Engineer: The starting design is a 76-residue minibinder against a phosphorelay intermediate protein from Dikarya.

Target: MTTLESLPEDVIDIEVFGQLLEMDEEDEREFSQSLVWNYFEQAESTFASMDTALAEKNLQELSTLGHFLKGSSAAVGVIKVRDSCEAMQHYGKQFDADADSPIDEETALSKLTQRLSSVKEEYREAEKVLRTFFGA

Starting binder: QERRSERERRIKREFREGARELLRELREIRRNPDDDNNEDIRVAGEIFAEAIEYIRHYRRHGGDVDEFLEFLRRFQ

Predicted structure:
Amino acid sequence: MTTLESLPEDVIDIEVFGQLLEMDEEDEREFSQSLVWNYFEQAESTFASMDTALAEKNLQELSTLGHFLKGSSAAVGVIKVRDSCEAMQHYGKQFDADADSPIDEETALSKLTQRLSSVKEEYREAEKVLRTFFGA
Amino acid sequence: QERRSERERRIKREFREGARELLRELREIRRNPDDDNNEDIRVAGEIFAEAIEYIRHYRRHGGDVDEFLEFLRRFQ
């Protein structure tokens, strides 16, 4: 029996994720699981699009994709991916939010390259946690 | 009190059915991609995020059937 409280709070926002579970029928997880599986498909498709955009040095597309996945991740409660996508959204606009400063295109591409690699790992961590929660 | 609980269950059921229909359409788009499907995938992701935000809005503010049905119409 996997409970909300057993989820790592630095990976999953339990308040947010719990709201998805409340939409399930009593004693079922089918609806929330299908939403989460859809998120997995969206995330993986978005990462593939980000790879393409990065290879084309398309900063605007990377910012758009970051904004999109940030929203989806926030809605499910995947904290690290949400935060990384927010940083990537700003890098694609040539801004480093942590340093509170603009950056040139070469620096933005370098930061996006590094952050895309790490966000994929953060995603795999969250994916494993969520698959274990649903028993899949 | 019973009526409120039954109304809430009905609203949740209708929301689940609408969301399932949207997810079914997204799955078909992914299985049969073409050059036009990249935009459809992006739009579908936005709709998915909006569906989840509507769940939160309903939970947070006590959604009602008319608001829920208007939200579902955007997917028709």

How does it sit?

Analyst: Two helices face the target. On helix 1, Lys12, Phe15 and Arg16 gather around target Met23, while Leu23 and Arg30 reach target Asn38 and Glu41. On helix 2, Phe48 rests against target Leu35, Asn38, Tyr39 and Val76, with Ile52 and Ile55 extending the nonpolar face. Every structure and binding outcome here is computed rather than measured.

Engineer: Suppose we introduce Phe15→Ile and Gly45→Ala. What happens to binding?

Analyst: Phe15 lies against target Met23 and Phe31, and Gly45, on helix 2, grazes target Gln42 and Ser72. Predicted binding increases greatly, so this mutant becomes the template, the design that further swaps build on. Ile15 keeps the Met23 contact, and Ala45 meets target Phe68. Alanine may both steady the helix and fill a gap, though either swap could be responsible.

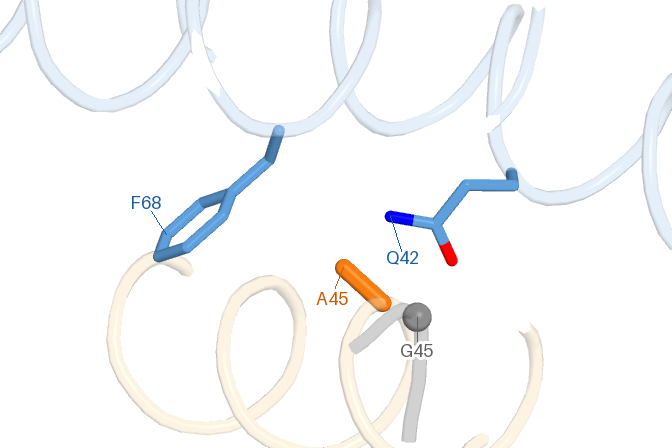
Gly45→Ala, with the old residue in gray, the new one in orange, and target Gln42 and Phe68 in blue. In every panel, a dashed line is a polar contact in that particular model; only those that persist from model to model count as bonds in the text.

Engineer: How's binding affected by Asn38→Val on the binder's helix 2?

Analyst: That asparagine hydrogen-bonds to target Glu61. The predicted effect is positive, and the swap is kept. Val38 still touches Glu61 and adds target Leu65, suggesting that nonpolar packing is worth more here than the hydrogen bond.

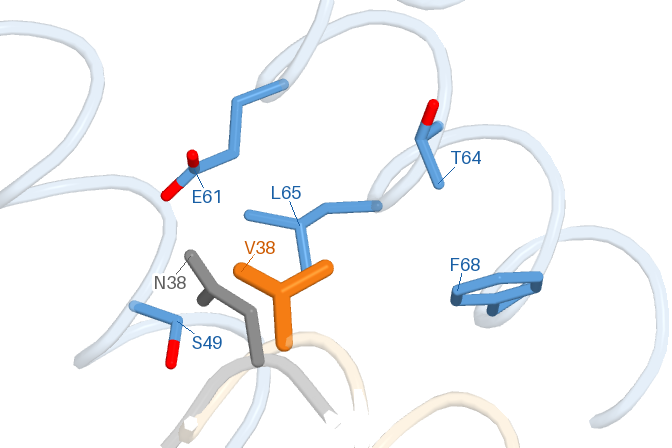
Binder Asn38→Val beside target Glu61, Thr64 and Leu65.

Engineer: Say what Arg20→Leu, Leu26→Tyr, Arg30→Gln and Ile52→Val do to the interaction.

Analyst: Arg20 and Arg30 form salt bridges with target Glu30 and Glu41. Leu26 touches target Asn38, and Ile52 touches target Leu35 and Ala75. The modelled interaction loosens drastically, and the template stands. The mutant cannot be placed reliably, so its contacts offer no explanation.

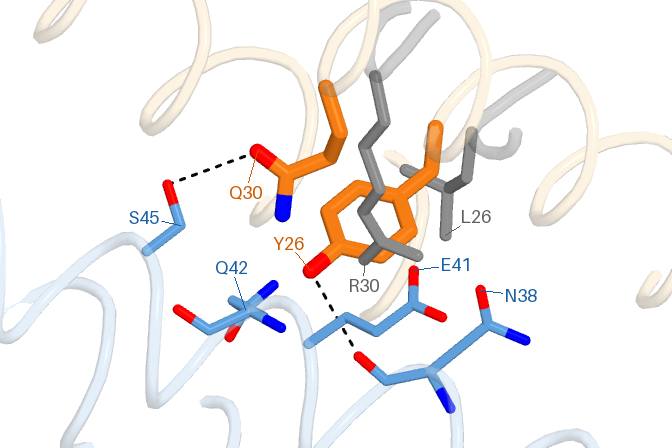
Arg30→Gln and Leu26→Tyr with target Asn38, Glu41, Gln42 and Ser45.

Engineer: What happens to binding with Lys12→Thr alone?

Analyst: Lys12 hydrogen-bonds to the backbone of target Glu22 and leans on target Met23. Predicted binding decreases sharply, so lysine stays. Thr12 retains the Met23 contact but loses the hydrogen bond, probably because it is too short to reach.

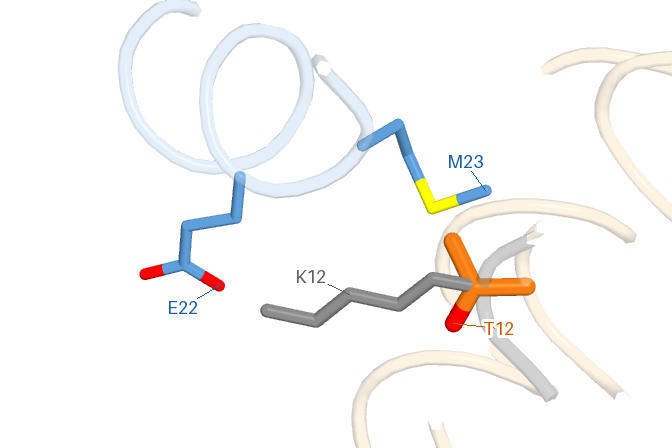
Lys12→Thr beside target Glu22 and Met23.

Engineer: How's binding affected by Leu26→Ile and Arg30→Leu on helix 1?

Analyst: Leu26 touches target Asn38, and Arg30 hydrogen-bonds to that residue as well as pairing with target Glu41. Binding is predicted to improve, and both swaps join the template. Ile26 stays on Asn38, Leu30 lies against target Glu41 and Gln42, and the backbone of binder Leu23 gains a hydrogen bond to Asn38. Polar side chains have nonpolar stems, which leucine may be exploiting, but the two swaps aren't separated.

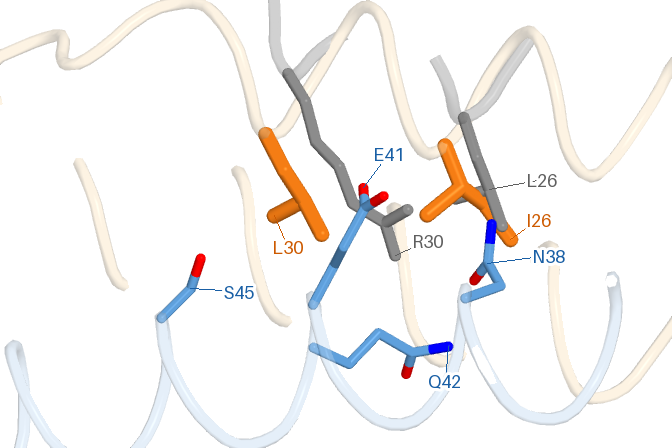
Arg30→Leu and Leu26→Ile with target Asn38, Glu41, Gln42 and Ser45.

Engineer: Say what Ala44→Val and Ile55→Val on helix 2 do to the interaction.

Analyst: Ala44 just brushes target Gln42, while Ile55 sits against target Met23 and Phe31. The computed interaction loosens greatly, and neither is kept. The binder shifts, Val44 has no lasting contact, and Val55 holds only Met23. Added bulk at 44 or shorter reach at 55 could be unseating it.

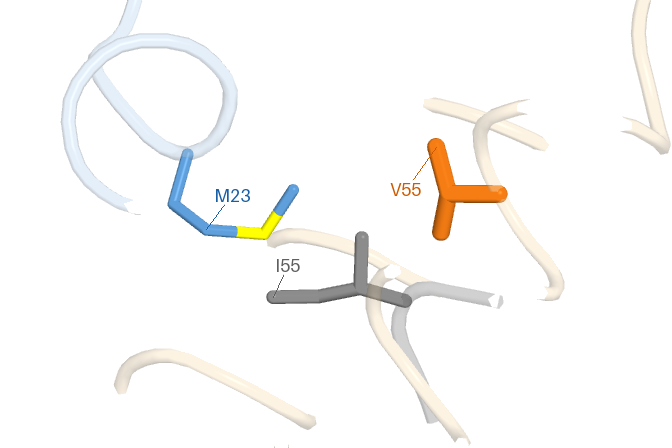
Ile55→Val near target Met23, with the old binder laid onto the new pose.

Engineer: Suppose we introduce Gly18→Ala on helix 1 and Asp36→Gly in the loop after it. What happens?

Analyst: Neither original residue has a steady target contact. Predicted binding stays put, as does the template. The Gly36 backbone hydrogen-bonds to target Ser49, apparently to little benefit.

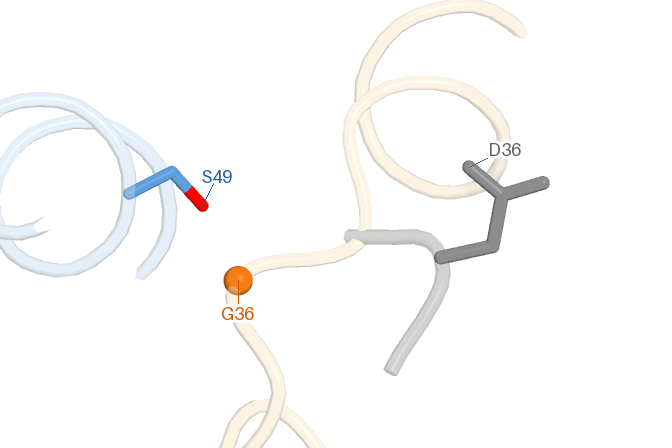
Asp36→Gly near target Ser49, with the old binder laid onto the new pose.

Engineer: How's binding affected by Asn37→Trp, Arg42→Glu, Phe48→Met and Ile55→Glu, all on helix 2?

Analyst: Asn37 hydrogen-bonds to target Ser49, and Arg42 touches target Phe68. Phe48 nestles among target Leu35, Asn38, Gln42, Ser72 and Val76, and Ile55 covers target Met23 and Phe31. The predicted effect is strongly negative, so all are dropped. No dependable pose emerges. Losing the central ring and putting a charge on a nonpolar patch are both plausible causes.

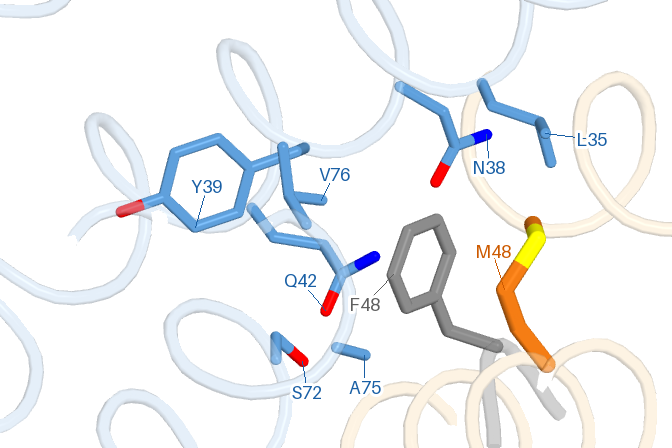
Phe48→Met among target Leu35, Asn38, Gln42 and Val76, with the mutant laid onto the template's pose.

Engineer: Say what Asp36→Gly does when paired with Phe71→Ile on helix 3.

Analyst: Neither Asp36 nor Phe71 engages the target. Nothing notable follows: the modelled interaction holds, and the template is unchanged. Neither replacement makes a steady contact, so the earlier Gly36 hydrogen bond looks incidental.

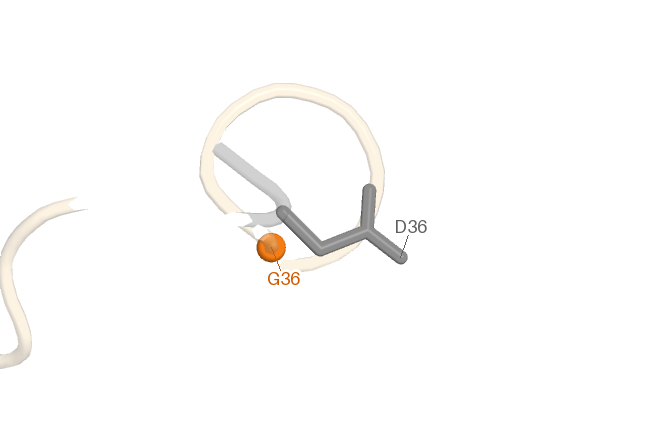
Asp36→Gly, with no target residue close enough to draw.

Engineer: What happens to binding if we introduce Arg20→Asn on helix 1?

Analyst: Arg20 pairs with target Glu30 and touches target Phe31. Predicted binding stays about level, and the template keeps arginine. Asn20 preserves the Phe31 contact and hydrogen-bonds to target Ser34, which may offset the lost salt bridge.

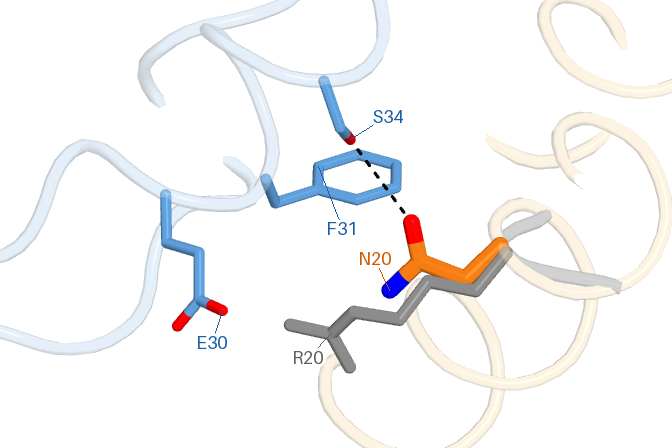
Arg20→Asn with target Glu30, Phe31 and Ser34.

Engineer: How's binding affected by the charge reversal Arg4→Asp?

Analyst: Arg4 lies early in helix 1 with no regular target partner. Predicted binding isn't really affected, and the swap isn't adopted. Asp4 has no partner either. A salt bridge appears between binder Arg31 and target Glu41, without evident gain.

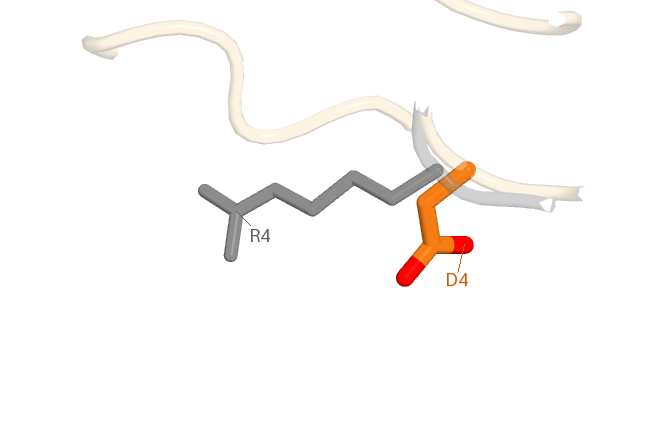
Arg4→Asp, with no target residue close enough to draw.

Engineer: Say what Arg27→Ile, Asn37→His, Val38→Ser and Ile41→Thr do to the interaction.

Analyst: Arg27 touches target Glu41, and Asn37 bonds to target Ser49. Val38 and Ile41 share target Leu65, with Ile41 also reaching target Ser45, Thr46 and Phe68. The predicted interaction loosens severely, and the template stands. Ile27 meets target Asn38, while His37 and Ser38 only skim the surface. Thr41 hydrogen-bonds to Ser45 and Ser49 but gives up Leu65 and Phe68. Those bonds seem a poor exchange for nonpolar packing, although no swap is isolated.

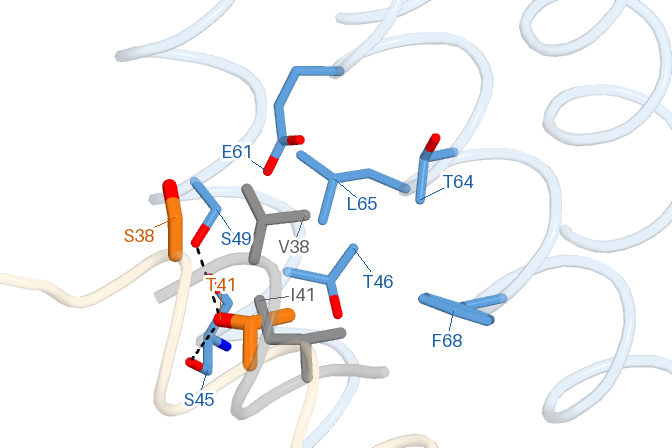
Ile41→Thr and Val38→Ser with target Ser45, Ser49, Glu61, Leu65 and Phe68.

Engineer: Suppose we combine Gly18→Ala, Arg20→Asn, Leu22→Lys and Asn37→Ala. What happens to binding?

Analyst: Gly18 and Leu22, on helix 1, have no steady target contacts. Arg20 meets target Glu30 and Phe31, and Asn37 bonds to target Ser49. Predicted binding increases, and all four enter the template. Asn20 again bonds to target Ser34, Ala37 hardly reaches Ser49, and binder Arg31 pairs with target Glu41. Both new bonds have appeared before without a gain, so the contacts don't explain this well. The alanines might help by favoring helix formation.

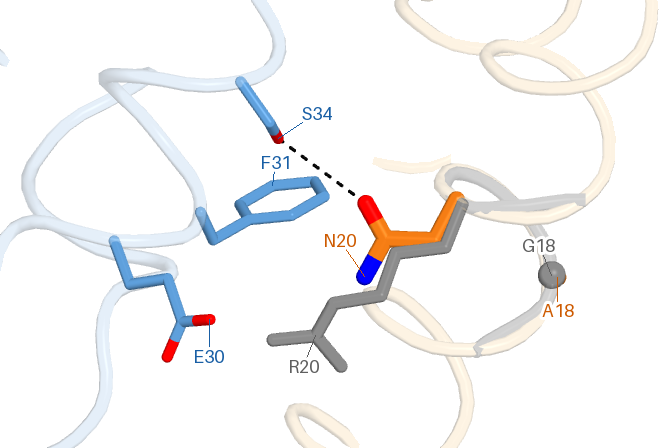
Arg20→Asn and Gly18→Ala with target Glu30, Phe31 and Ser34.

Engineer: How's binding affected by Arg16→Met and Ala45→Asn?

Analyst: Arg16 hydrogen-bonds to the backbone of target Met23 and lies along target Glu25 and Phe31. Ala45 touches target Phe68. The predicted effect is negative, so both originals stay. Met16 rests against the same three residues without the hydrogen bond, while Asn45 adds one to the Phe68 backbone. The cost may come from losing arginine's bond or from partly burying a polar amide.

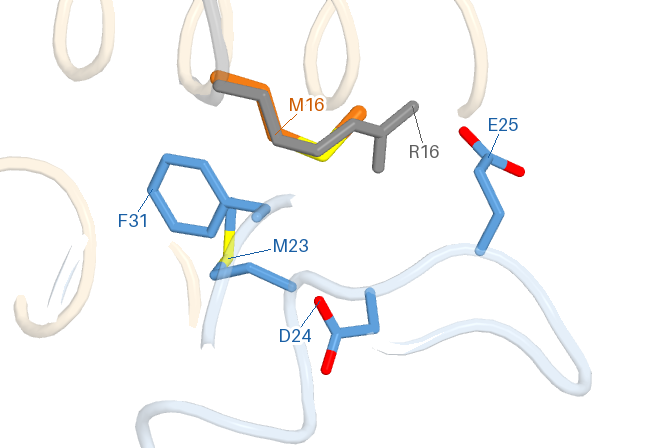
Arg16→Met with target Met23, Asp24, Glu25 and Phe31.

Engineer: Say what Arg16→Gly, Leu23→Ile, Ala37→Ser and Phe48→Tyr do to the interaction.

Analyst: Arg16 holds the target's Met23 backbone, Leu23 covers target Ser34, Leu35 and Asn38, and Ala37 grazes target Ser49. Phe48 occupies the site around target Leu35 and Val76. The computed interaction loosens greatly, and none is kept. With no trustworthy pose, the cause is uncertain. Glycine removes a side chain and can weaken a helix, while tyrosine's hydroxyl may not fit.

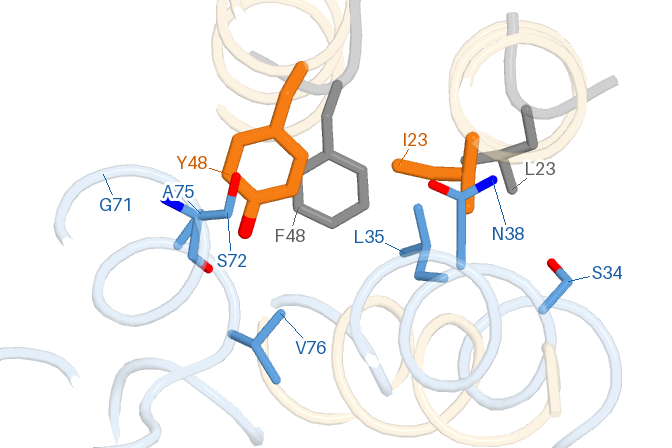
Phe48→Tyr and Leu23→Ile near target Ser34, Leu35, Asn38 and Val76, with the mutant laid onto the template's pose.

Engineer: What happens to binding with Lys12→Arg, Asn20→Thr, Leu30→Ile and Ile55→Tyr?

Analyst: Lys12 meets target Glu22 and Met23, and Asn20 meets target Phe31 and Ser34. Leu30 rests on target Glu41 and Gln42, and Ile55 on target Met23 and Phe31. Predicted binding decreases, leaving the template as it is. Arg12 keeps the Glu22 backbone bond but leaves Met23, Thr20 loses the Ser34 bond, and Ile30 matches leucine's contacts. Tyr55 bonds to Glu22 but loses Phe31. Binder Ile15 and Tyr58 also come off Met23, so disturbed packing around that methionine is a likely contributor.

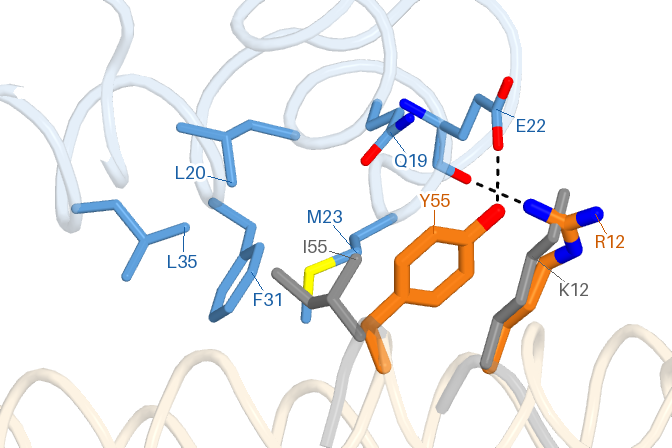
Ile55→Tyr and Lys12→Arg with target Glu22, Met23 and Phe31.

Engineer: How's binding affected by Arg16→Ala and Ile52→Val?

Analyst: Arg16 spans target Met23, Glu25 and Phe31, and Ile52 touches target Ala75. Predicted binding suffers badly, and both swaps are dropped. The mutant has no reliable placement. Trimming both side chains may remove support from both helices, but neither swap can be blamed alone.

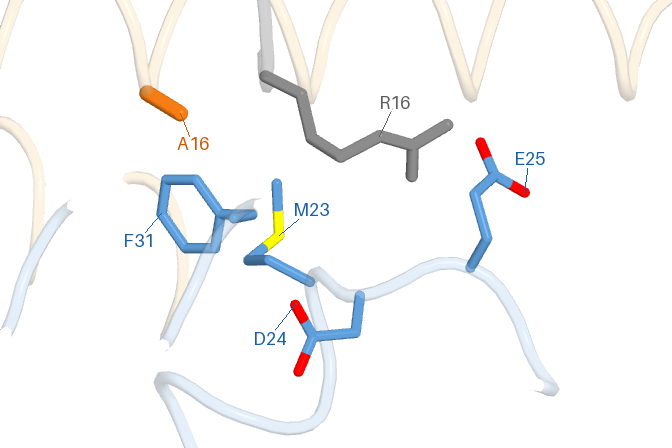
Arg16→Ala with target Met23, Asp24, Glu25 and Phe31.

Engineer: Say what Ile15→Leu and Ile52→Glu do to the interaction.

Analyst: Ile15 sits on target Met23, and Ile52 on target Ala75. The modelled interaction loosens sharply, so the isoleucines stay. Neither replacement keeps a steady contact, and the binder loses hydrogen bonds to target Ser34 and Asn38. Glutamate probably suits the nonpolar site poorly, and leucine's different branching may also matter.

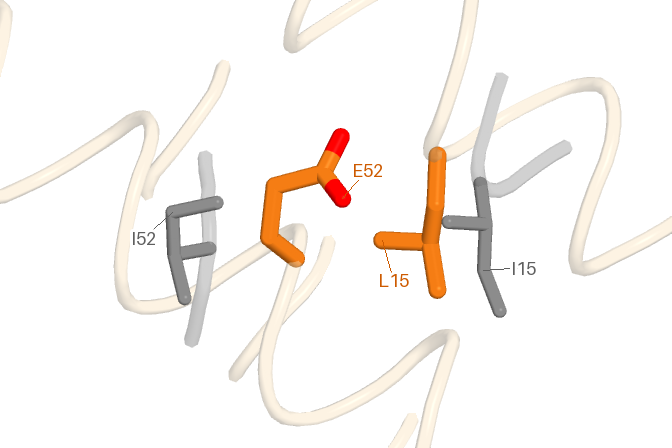
Ile52→Glu and Ile15→Leu, with the old binder laid onto the new pose and no target residue close enough to draw.

Engineer: Suppose we introduce Arg27→Ser on helix 1. What happens to binding?

Analyst: Arg27 makes only glancing contact with target Asn38 and Glu41. Predicted binding stays put, and the swap isn't carried forward. Ser27 hydrogen-bonds to Glu41, perhaps gaining little because water competes for the same groups.

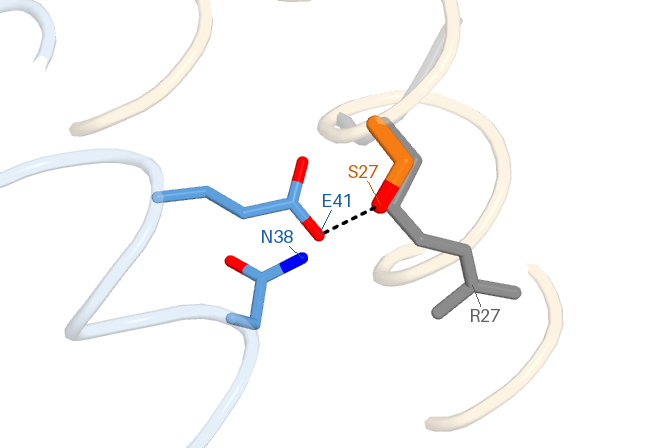
Arg27→Ser with target Asn38 and Glu41.

Engineer: Which design comes out best overall?

Analyst: The current template, carrying Phe15→Ile, Gly18→Ala, Arg20→Asn, Leu22→Lys, Leu26→Ile, Arg30→Leu, Asn37→Ala, Asn38→Val and Gly45→Ala. It is predicted to bind far better than the starting design, and its interface is modelled with confidence.

Its sequence: QERRSERERRIKREIREAANEKLREIREILRNPDDDAVEDIRVAAEIFAEAIEYIRHYRRHGGDVDEFLEFLRRFQ

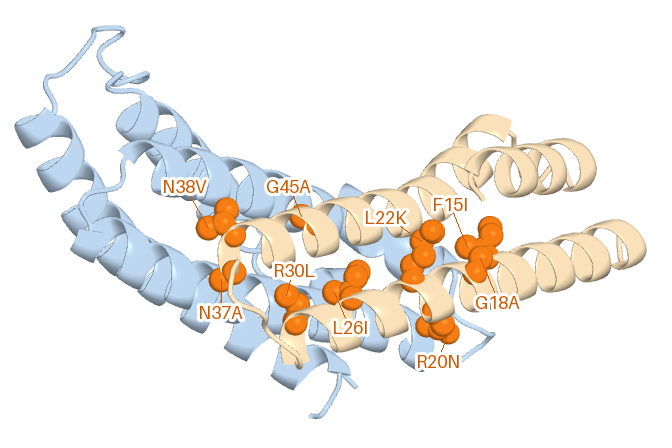
The whole final complex, with the target in pale blue, the binder in pale orange, and side chains that differ from the start as orange spheres.

Engineer: So what does this target want from a binder?

Analyst: The predictions favor a largely nonpolar face across two helices. Binder Ile15, Ala19, Ile55 and Tyr58 cover the patch formed by target Met23 and Phe31. In the middle, binder Leu23 and the Phe48 ring share target Leu35 and Asn38, with Ile52 on target Ala75. Farther along, binder Val38, Ile41 and the small Ala45 cover target Leu65 and Phe68, while Ile26 and Leu30 lie along target Asn38, Glu41 and Gln42.

They also favor long hydrogen-bond donors, Lys12 and Arg16, that reach the target's backbone at Glu22 and Met23. Single swaps support Lys12 and Val38 directly, while the other preferences are inferred from combined swaps and contacts. Binder position 20 accepts arginine or asparagine, and positions 4, 27, 36 and 71 each tolerate a change.

The predictions argue against shortening binder residues 12, 16, 52 or 55, putting polar side chains at 38 and 41, placing negative charge at 52 or 55, or replacing Phe48. An extra hydrogen bond is not expected to make up for lost nonpolar packing.